Editing a nanobody against SufE

The target is cysteine desulfuration protein SufE from Crateriforma: MIDEIVQDIEDCDDPREQFELLIELGDQAESLDDKWKIENFRVQGCTSNVWLVALPDDSSPSGLKFLADSDAHLVRGLVTLVLYLVKDKTAAEIAEYDFESKFDQLGLARHLSSARSNGLKSMADRVRQLSQMPAE

The starting nanobody, numbered sequentially like the target, is: QVQLQESGGGLVQAGGSLRLSCAASGSISSIKVMGWYRQAPGKQRELVAAIPTYGPNIYANSVKGRFTISRDNAANTVYLQMNSLKPEDTAVYYCNVAIPGGVYFAYEYWGQGTQVTVSS

In silico complex, binder last:
């Protein structure tokens, strides 16, 4: 289901259809429990609310489980996409992953507002930063 | 490390009440949120109620008006007062504690669970 939607996003060249697919992607994501929707986990600088939480997870290749959500449908799709891109990667692989090239390949910088594009880059950078912290 | 010790579950008739308790010990000075989850057979674990150190208490819609979460900061204990219980409230109830480990990073701890059974 999610794999298929991401493949459709990658194959899509119409911006309106791509946004609908991103919203569908966000709708397939499990909702973040409201206990995490506190200021400590709110991503700053976004026009909509975005929350990001990293938890230790020994079963994950990176050693982390990332949780995210947003109260804006398109943004929830974007954060879900970021998490999908790292879900099977080790910390070393995430550190080397070229998110910017992938976002350019998908056309997101051209199709998103400046604020949405900057927010997406900020989310990706925070995921990379968190993946490099020691699990203790 | 945080240890959680739950108590207060049991069997009760519909319309009755139970009070769950969970005492936290160990490295507890930075606890940001305490709460209760439940899991009924064949269902996913769901948030029932949470009490952040700052901000309003959080309740699932299915329990609003019937359940009340509270905490005793001196005892580092969270309580769930469950009134007007229904058979649909039957589940294992788990205590949960979240401690921030940095910006966006958190540690989560779980109790072993206590059974609540509401007979019709």
């Amino acid at each position: 289901m999610i794999d298929e939607i991401v493949q459709d996003i990658e194959d899509c060249d119409d911006p309106r259809e791509q946004f609908e697919l991103l919203i569908e992607l966000g709708d397939q994501a499990e909702s973040l429990d409201d206990k995490w929707k506190i200021e400590n986990f709110r991503v700053q600088g976004c026009t909509s609310n975005v929350w990001l939480v990293a938890l230790p997870d020994d079963s994950s290749p990176s050693g982390l489980k990332f949780l995210a959500d947003s109260d804006a449908h398109l943004v929830r799709g974007l954060v879900t996409l970021v998490l999908y891109l790292v879900k099977d990667k080790t910390a070393a692989e995430i550190a080397e992953y070229d998110f910017e090239s992938k976002f350019d390949q998908l056309g997101l910088a051209r199709h998103l507002s400046s604020a949405r594009s900057n927010g997406l880059k900020s989310m990706a950078d925070r995921v990379r930063q968190l993946s490099q912290m020691p699990a203790e | 490390q945080v240890q959680l010790q739950e108590s207060g579950g049991g069997l009760v008739q519909a319309g009755g009440s139970l009070r769950l308790s969970c005492a936290a010990s160990g490295s507890i000075s930075s606890i940001k949120v305490m709460g209760w989850y439940r899991q009924a057979p064949g269902k996913q674990r769901e948030l029932v109620a949470a009490i952040p150190t700052y901000g309003p208490n959080i309740y699932a819609n299915s329990v609003k008006g019937r359940f009340t979460i509270s905490r005793d900061n001196a005892a580092n204990t969270v309580y769930l007062q469950m009134n007007s219980l229904k058979p649909e409230d039957t589940a294992v109830y788990y205590c949960n504690v979240a401690i921030p480990g940095g910006v966006y990073f958190a540690y989560e701890y779980w109790g072993q669970g206590t059974q609540v059974t509401v007979s019709s």

All structures and binding outcomes here are computed predictions, and none comes from an experiment.

1. With Y104H+A106R in the binder's CDR3, the variant ranks far lower than the starting design. Originally, Y104 rests against target F41, R42, V43, L52 and L130 and hydrogen-bonds to R126, while A106 touches target W36 and F41. Both also form backbone hydrogen bonds with target A54. The variant cannot be placed reliably on the target. A long, charged arginine may fit poorly beside those aromatic rings, but either edit could be responsible. The starting design remains the running best.

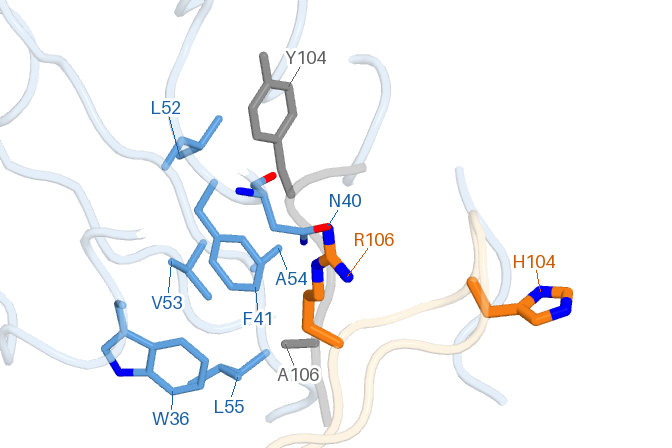
Y104H+A106R, overlaid on the earlier pose near target W36, F41 and A54, with old side chains gray, new ones orange and target residues blue. Throughout, dashed lines are the polar contacts of just the one model drawn; some don't hold up in repeat predictions, and the text doesn't count them.

2. Y104G+F105L makes the modelled interaction stronger and becomes the running best. Binder G104 gives up all the tyrosine's side-chain contacts but keeps the backbone bond to target A54. L105 still lies against A54, though it misses target P56 and L64, which the phenylalanine reached. These losses do not explain the gain, but they suggest that the backbone pairing matters more here than the two rings.

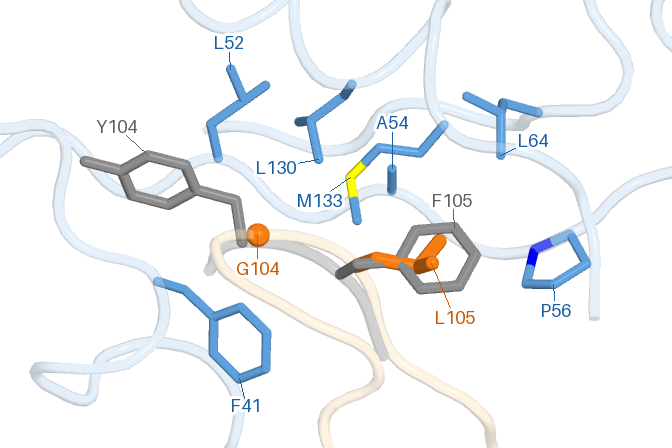
Y104G+F105L beside target F41, L52, A54, P56 and L64.

3. N96D+A106Y is predicted to be strongly deleterious and is dropped. In the running best, binder N96 hydrogen-bonds to target K35, and A106 sits against target W36 and F41. The variant has no dependable binding geometry. Aspartate should be chemically compatible with a lysine, so crowding by the tyrosine is the likelier cause, although the edits are not separated.

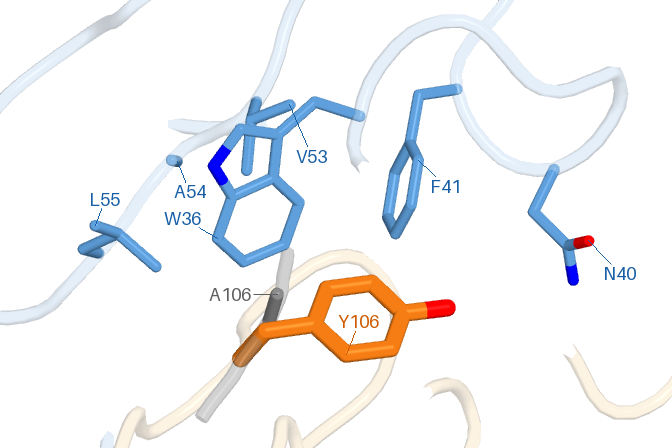
A106Y among target W36, F41, V53 and A54.

4. The variant I58Y+A106P ranks much lower, leaving the running best in place. Binder I58, in CDR2, previously touches target D34, but the new complex is too uncertain for contacts to be read. Proline lacks a backbone NH and restricts the chain's shape, so it could disrupt the pairing of position 106 with target A54. The bulky Y58 may also contribute.

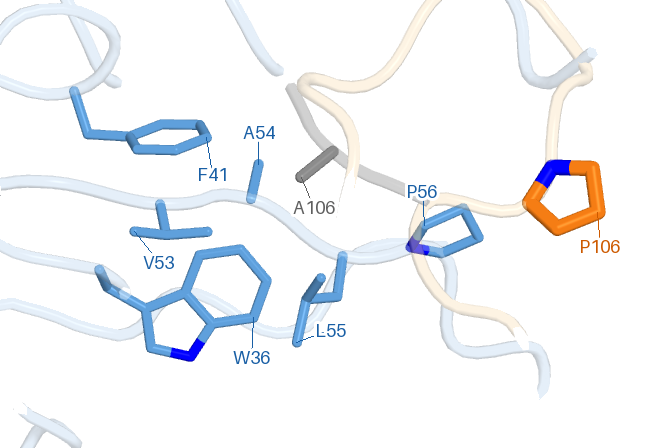
A106P, overlaid on the earlier pose, near target W36, F41 and A54.

5. P100E+G102R is predicted to be beneficial, and both edits carry forward. Binder P100 only grazes target N40, whereas E100 hydrogen-bonds to it and rests against F41. A carboxylate is a natural partner for an asparagine's amide. Position 102 trades a faint contact with target M133 for one with E136. Elsewhere, binder V103 and L105 reach target M133 and binder E108 reaches target L55, while G104 loses its backbone bond. Several contacts shift together, so neither edit can take sole credit.

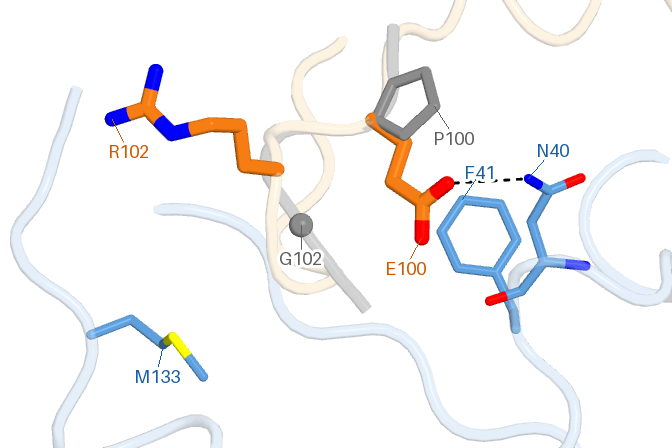
P100E+G102R with target N40, F41 and M133.

6. The modelled interaction gets weaker with N96D+Y107M, which is not kept. Binder D96 turns the hydrogen bond with target K35 into a salt bridge. M107 still touches target P56 and E136 but lacks the tyrosine's hydrogen bond to the E136 backbone. Binder E100 and E108 also lose their contacts with target F41 and L55, respectively. An added salt bridge thus need not improve a design. Since D96 allows a defined complex here, A106Y looks more suspect in variant 3.

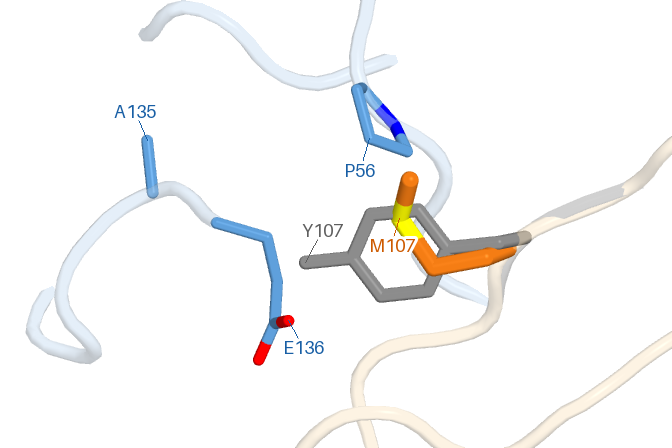
Y107M near target P56, A135 and E136.

7. N96R+R102S ranks far lower, and the running best stands. Binder R102 has only a glancing contact with target E136 to lose, whereas N96 is hydrogen-bonded to target K35. The variant yields no trustworthy placement. Arginine at 96 would bring bulk and positive charge next to that lysine, a plausible cause, though R102S cannot be cleared.

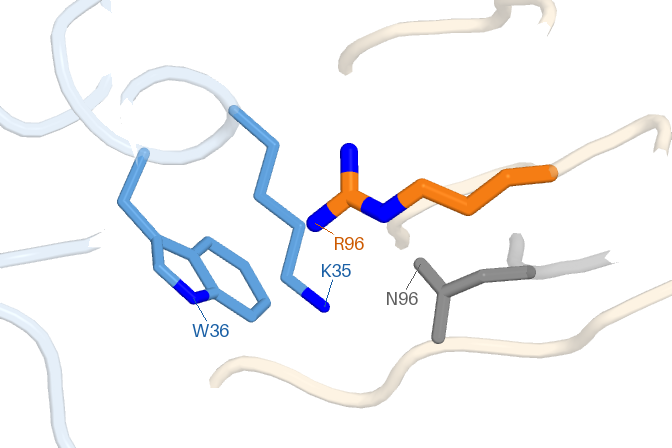
N96R beside target K35 and W36.

8. I58S alone strengthens the modelled interaction and joins the running best. The binder's isoleucine presses on target D34, while serine only brushes D34 and K35. Binder L47 now reaches both residues and A50 meets K35, although binder V103 and E108 lose contact with target M133 and L55. A small polar side chain probably suits this charged patch better and lets its neighbours settle closer.

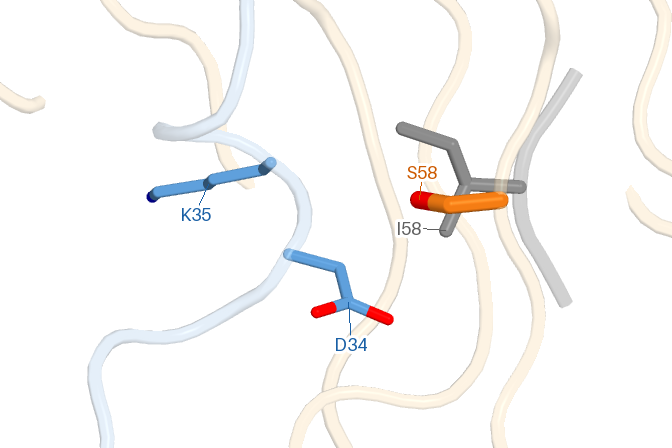
I58S next to target D34 and K35.

9. G101L+V103P ranks higher and becomes the running best. Binder G101 has no persistent contact, and L101 only skims target P56 and E136. V103 lightly touches target N40, R126 and L130, whereas P103 hydrogen-bonds through its backbone to R126. Binder L105 gains target L55, and binder L47 loses target K35. Replacing glycine and adding proline both restrict a loop, which may hold CDR3 in a suitable shape, but their separate effects are unknown.

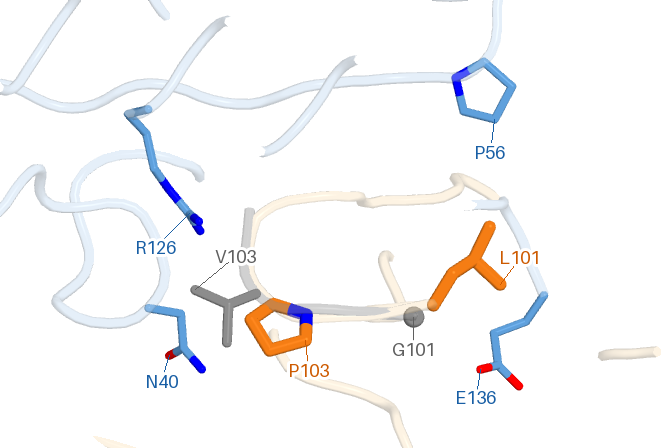
G101L+V103P with target N40, P56, R126 and E136.

10. R102K is predicted to be neutral, so arginine stays. In the current running best, binder R102 lies along target M133 and P134 and hydrogen-bonds to the P134 backbone. Lysine keeps the positive charge but makes only faint contact with those residues. The arginine's particular contacts therefore seem to add little.

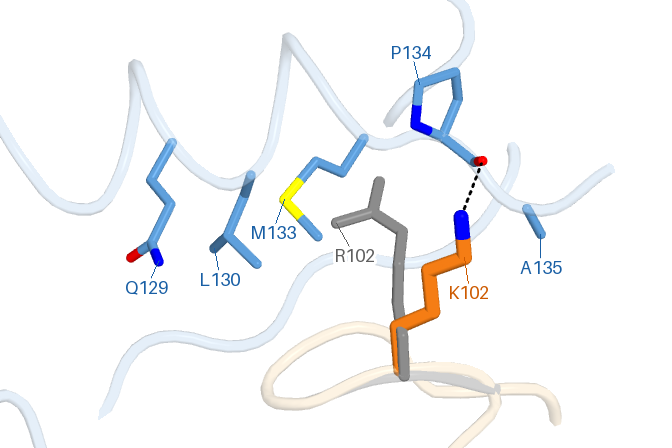
R102K near target L130, M133 and P134.

11. For L105A+Y107W, the modelled interaction gets weaker, and both edits are discarded. Binder L105 covers target A54, L55 and P56, while alanine just grazes F41, A54 and L130. W107 touches target P56, as the tyrosine does, and its larger ring finds no new partner. Lost hydrophobic contact at 105 is the simplest reading, though the tryptophan may share the cost.

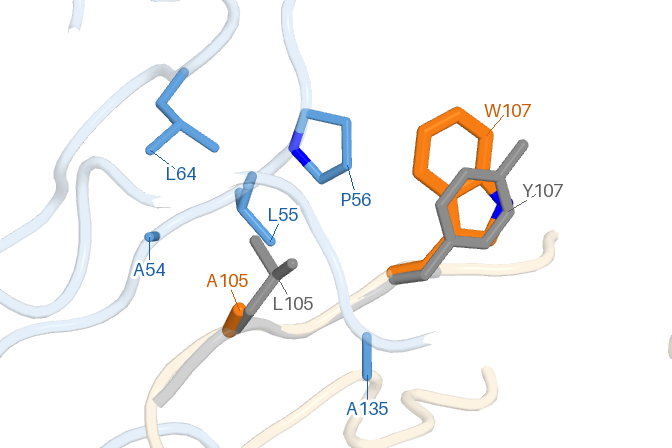
L105A+Y107W against target A54, L55, P56 and L64.

12. S58D is predicted to be deleterious, and serine is retained. Where binder S58 makes light contact with target D34 and K35, the aspartate presses against D34. This puts two negative charges close together, and the nearby lysine apparently does not offset their repulsion.

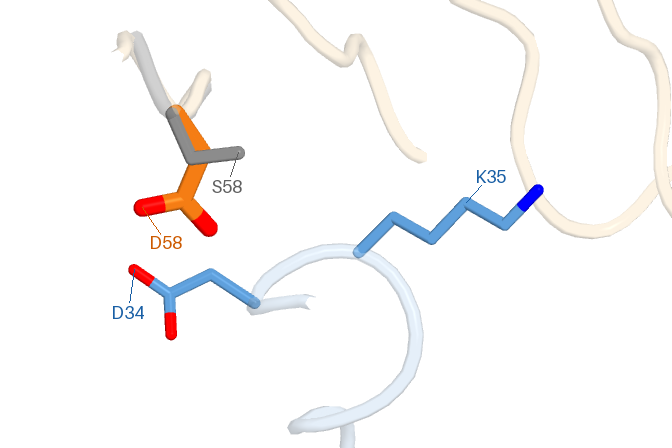
S58D beside target D34 and K35.

13. S58H+E108H ranks lower than the running best and is set aside. Binder H58 leans on target D34, much as isoleucine does in earlier designs. H108 preserves the contact with target W36, but the glutamate's salt bridge to K35 becomes a hydrogen bond, as expected for a mostly uncharged histidine. Either extra bulk at 58 or the lost charge pair could account for the drop.

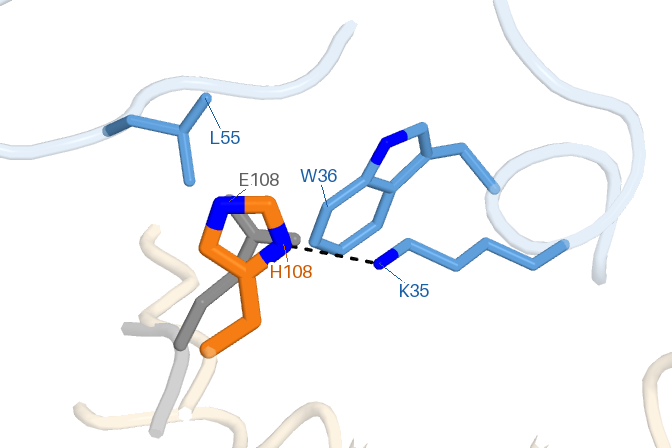
E108H with target K35, W36 and L55.

14. S58D+E100L makes the modelled interaction much weaker, so neither edit carries forward. Binder D58 again sits against the like-charged target D34. L100 touches target N40 and F41 but cannot make the glutamate's hydrogen bond to N40, and binder P52 loses target I38. The drop exceeds that of S58D alone, which suggests that E100L adds its own penalty and that hydrophobic contact is a poor substitute for this bond.

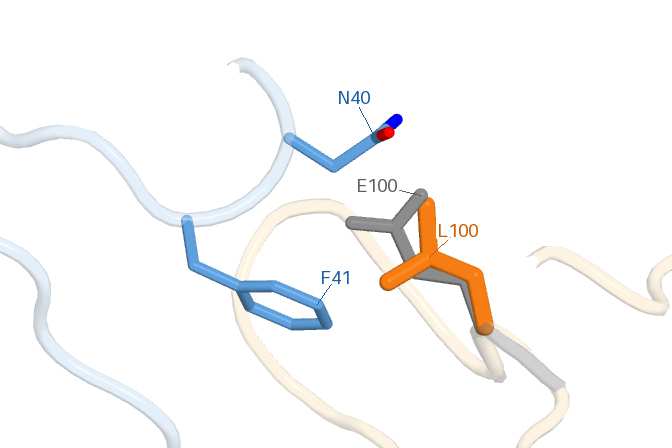
E100L next to target N40 and F41.

15. The variant S58T+E100A ranks lower and is also left behind. Threonine, just one methyl group larger than serine, brings binder position 58 back against target D34. A100 loses the bond to target N40 and makes no lasting contact. Binder G104 gains a backbone bond with N40, but binder L105 slips off target L55 and P56. The result fits preferences for a small residue at 58 and a hydrogen-bonding one at 100, without isolating either.

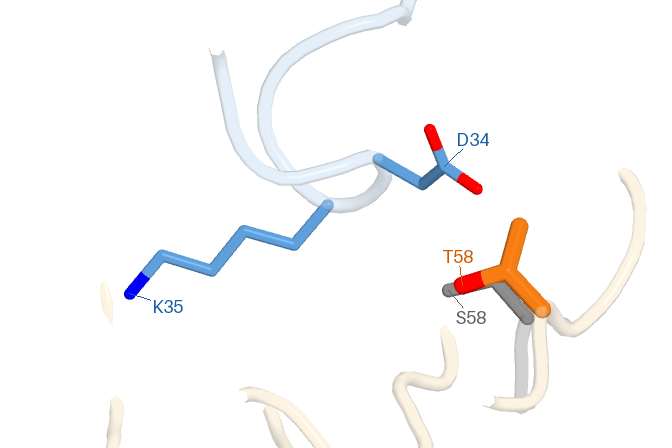
S58T near target D34 and K35.

The best design overall is variant 9, carrying I58S+P100E+G101L+G102R+V103P+Y104G+F105L. It ranks far higher than the starting design, and its interface is predicted with confidence.

Its sequence is: QVQLQESGGGLVQAGGSLRLSCAASGSISSIKVMGWYRQAPGKQRELVAAIPTYGPNSYANSVKGRFTISRDNAANTVYLQMNSLKPEDTAVYYCNVAIELRPGLAYEYWGQGTQVTVSS

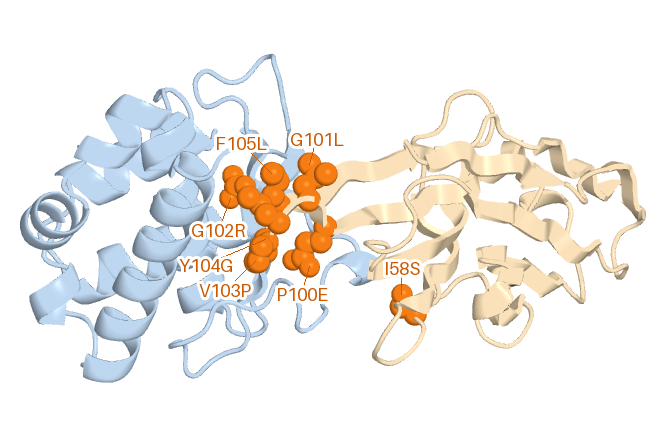
The whole final complex, with the target pale blue, the binder pale orange and side chains that differ from the start as orange spheres.

The predictions favor a binder that surrounds target K35 with polar partners. Framework Y37 hydrogen-bonds to it and to target D33, N96 adds another hydrogen bond, and E108 supplies a negative charge. Binder V33 and A50 also touch the lysine, while A98 and E108 rest against target W36.

They also favor a CDR3 whose backbone pairs with the target's strand at A54, through binder G104 and A106, both bonded in the best design. Position 104 needs no large side chain, and 106 appears to need a small one. A hydrophobic leucine at 105 covers target A54 to P56, with binder Y107 also on P56. Position 100 is best served by a hydrogen-bond partner for target N40, such as glutamate. Binder L101 and P103 are favored as a pair, with the P103 backbone bonding to target R126, and 102 accepts arginine or lysine.

Beside target D34, small, neutral serine is preferred at binder position 58, and negative charge or greater bulk is best avoided. On the less direct evidence of paired edits, the predictions also argue against arginine at 96, nonpolar residues at 100, trimming 105 to alanine, removing the charge at 108, and large side chains or proline at 106.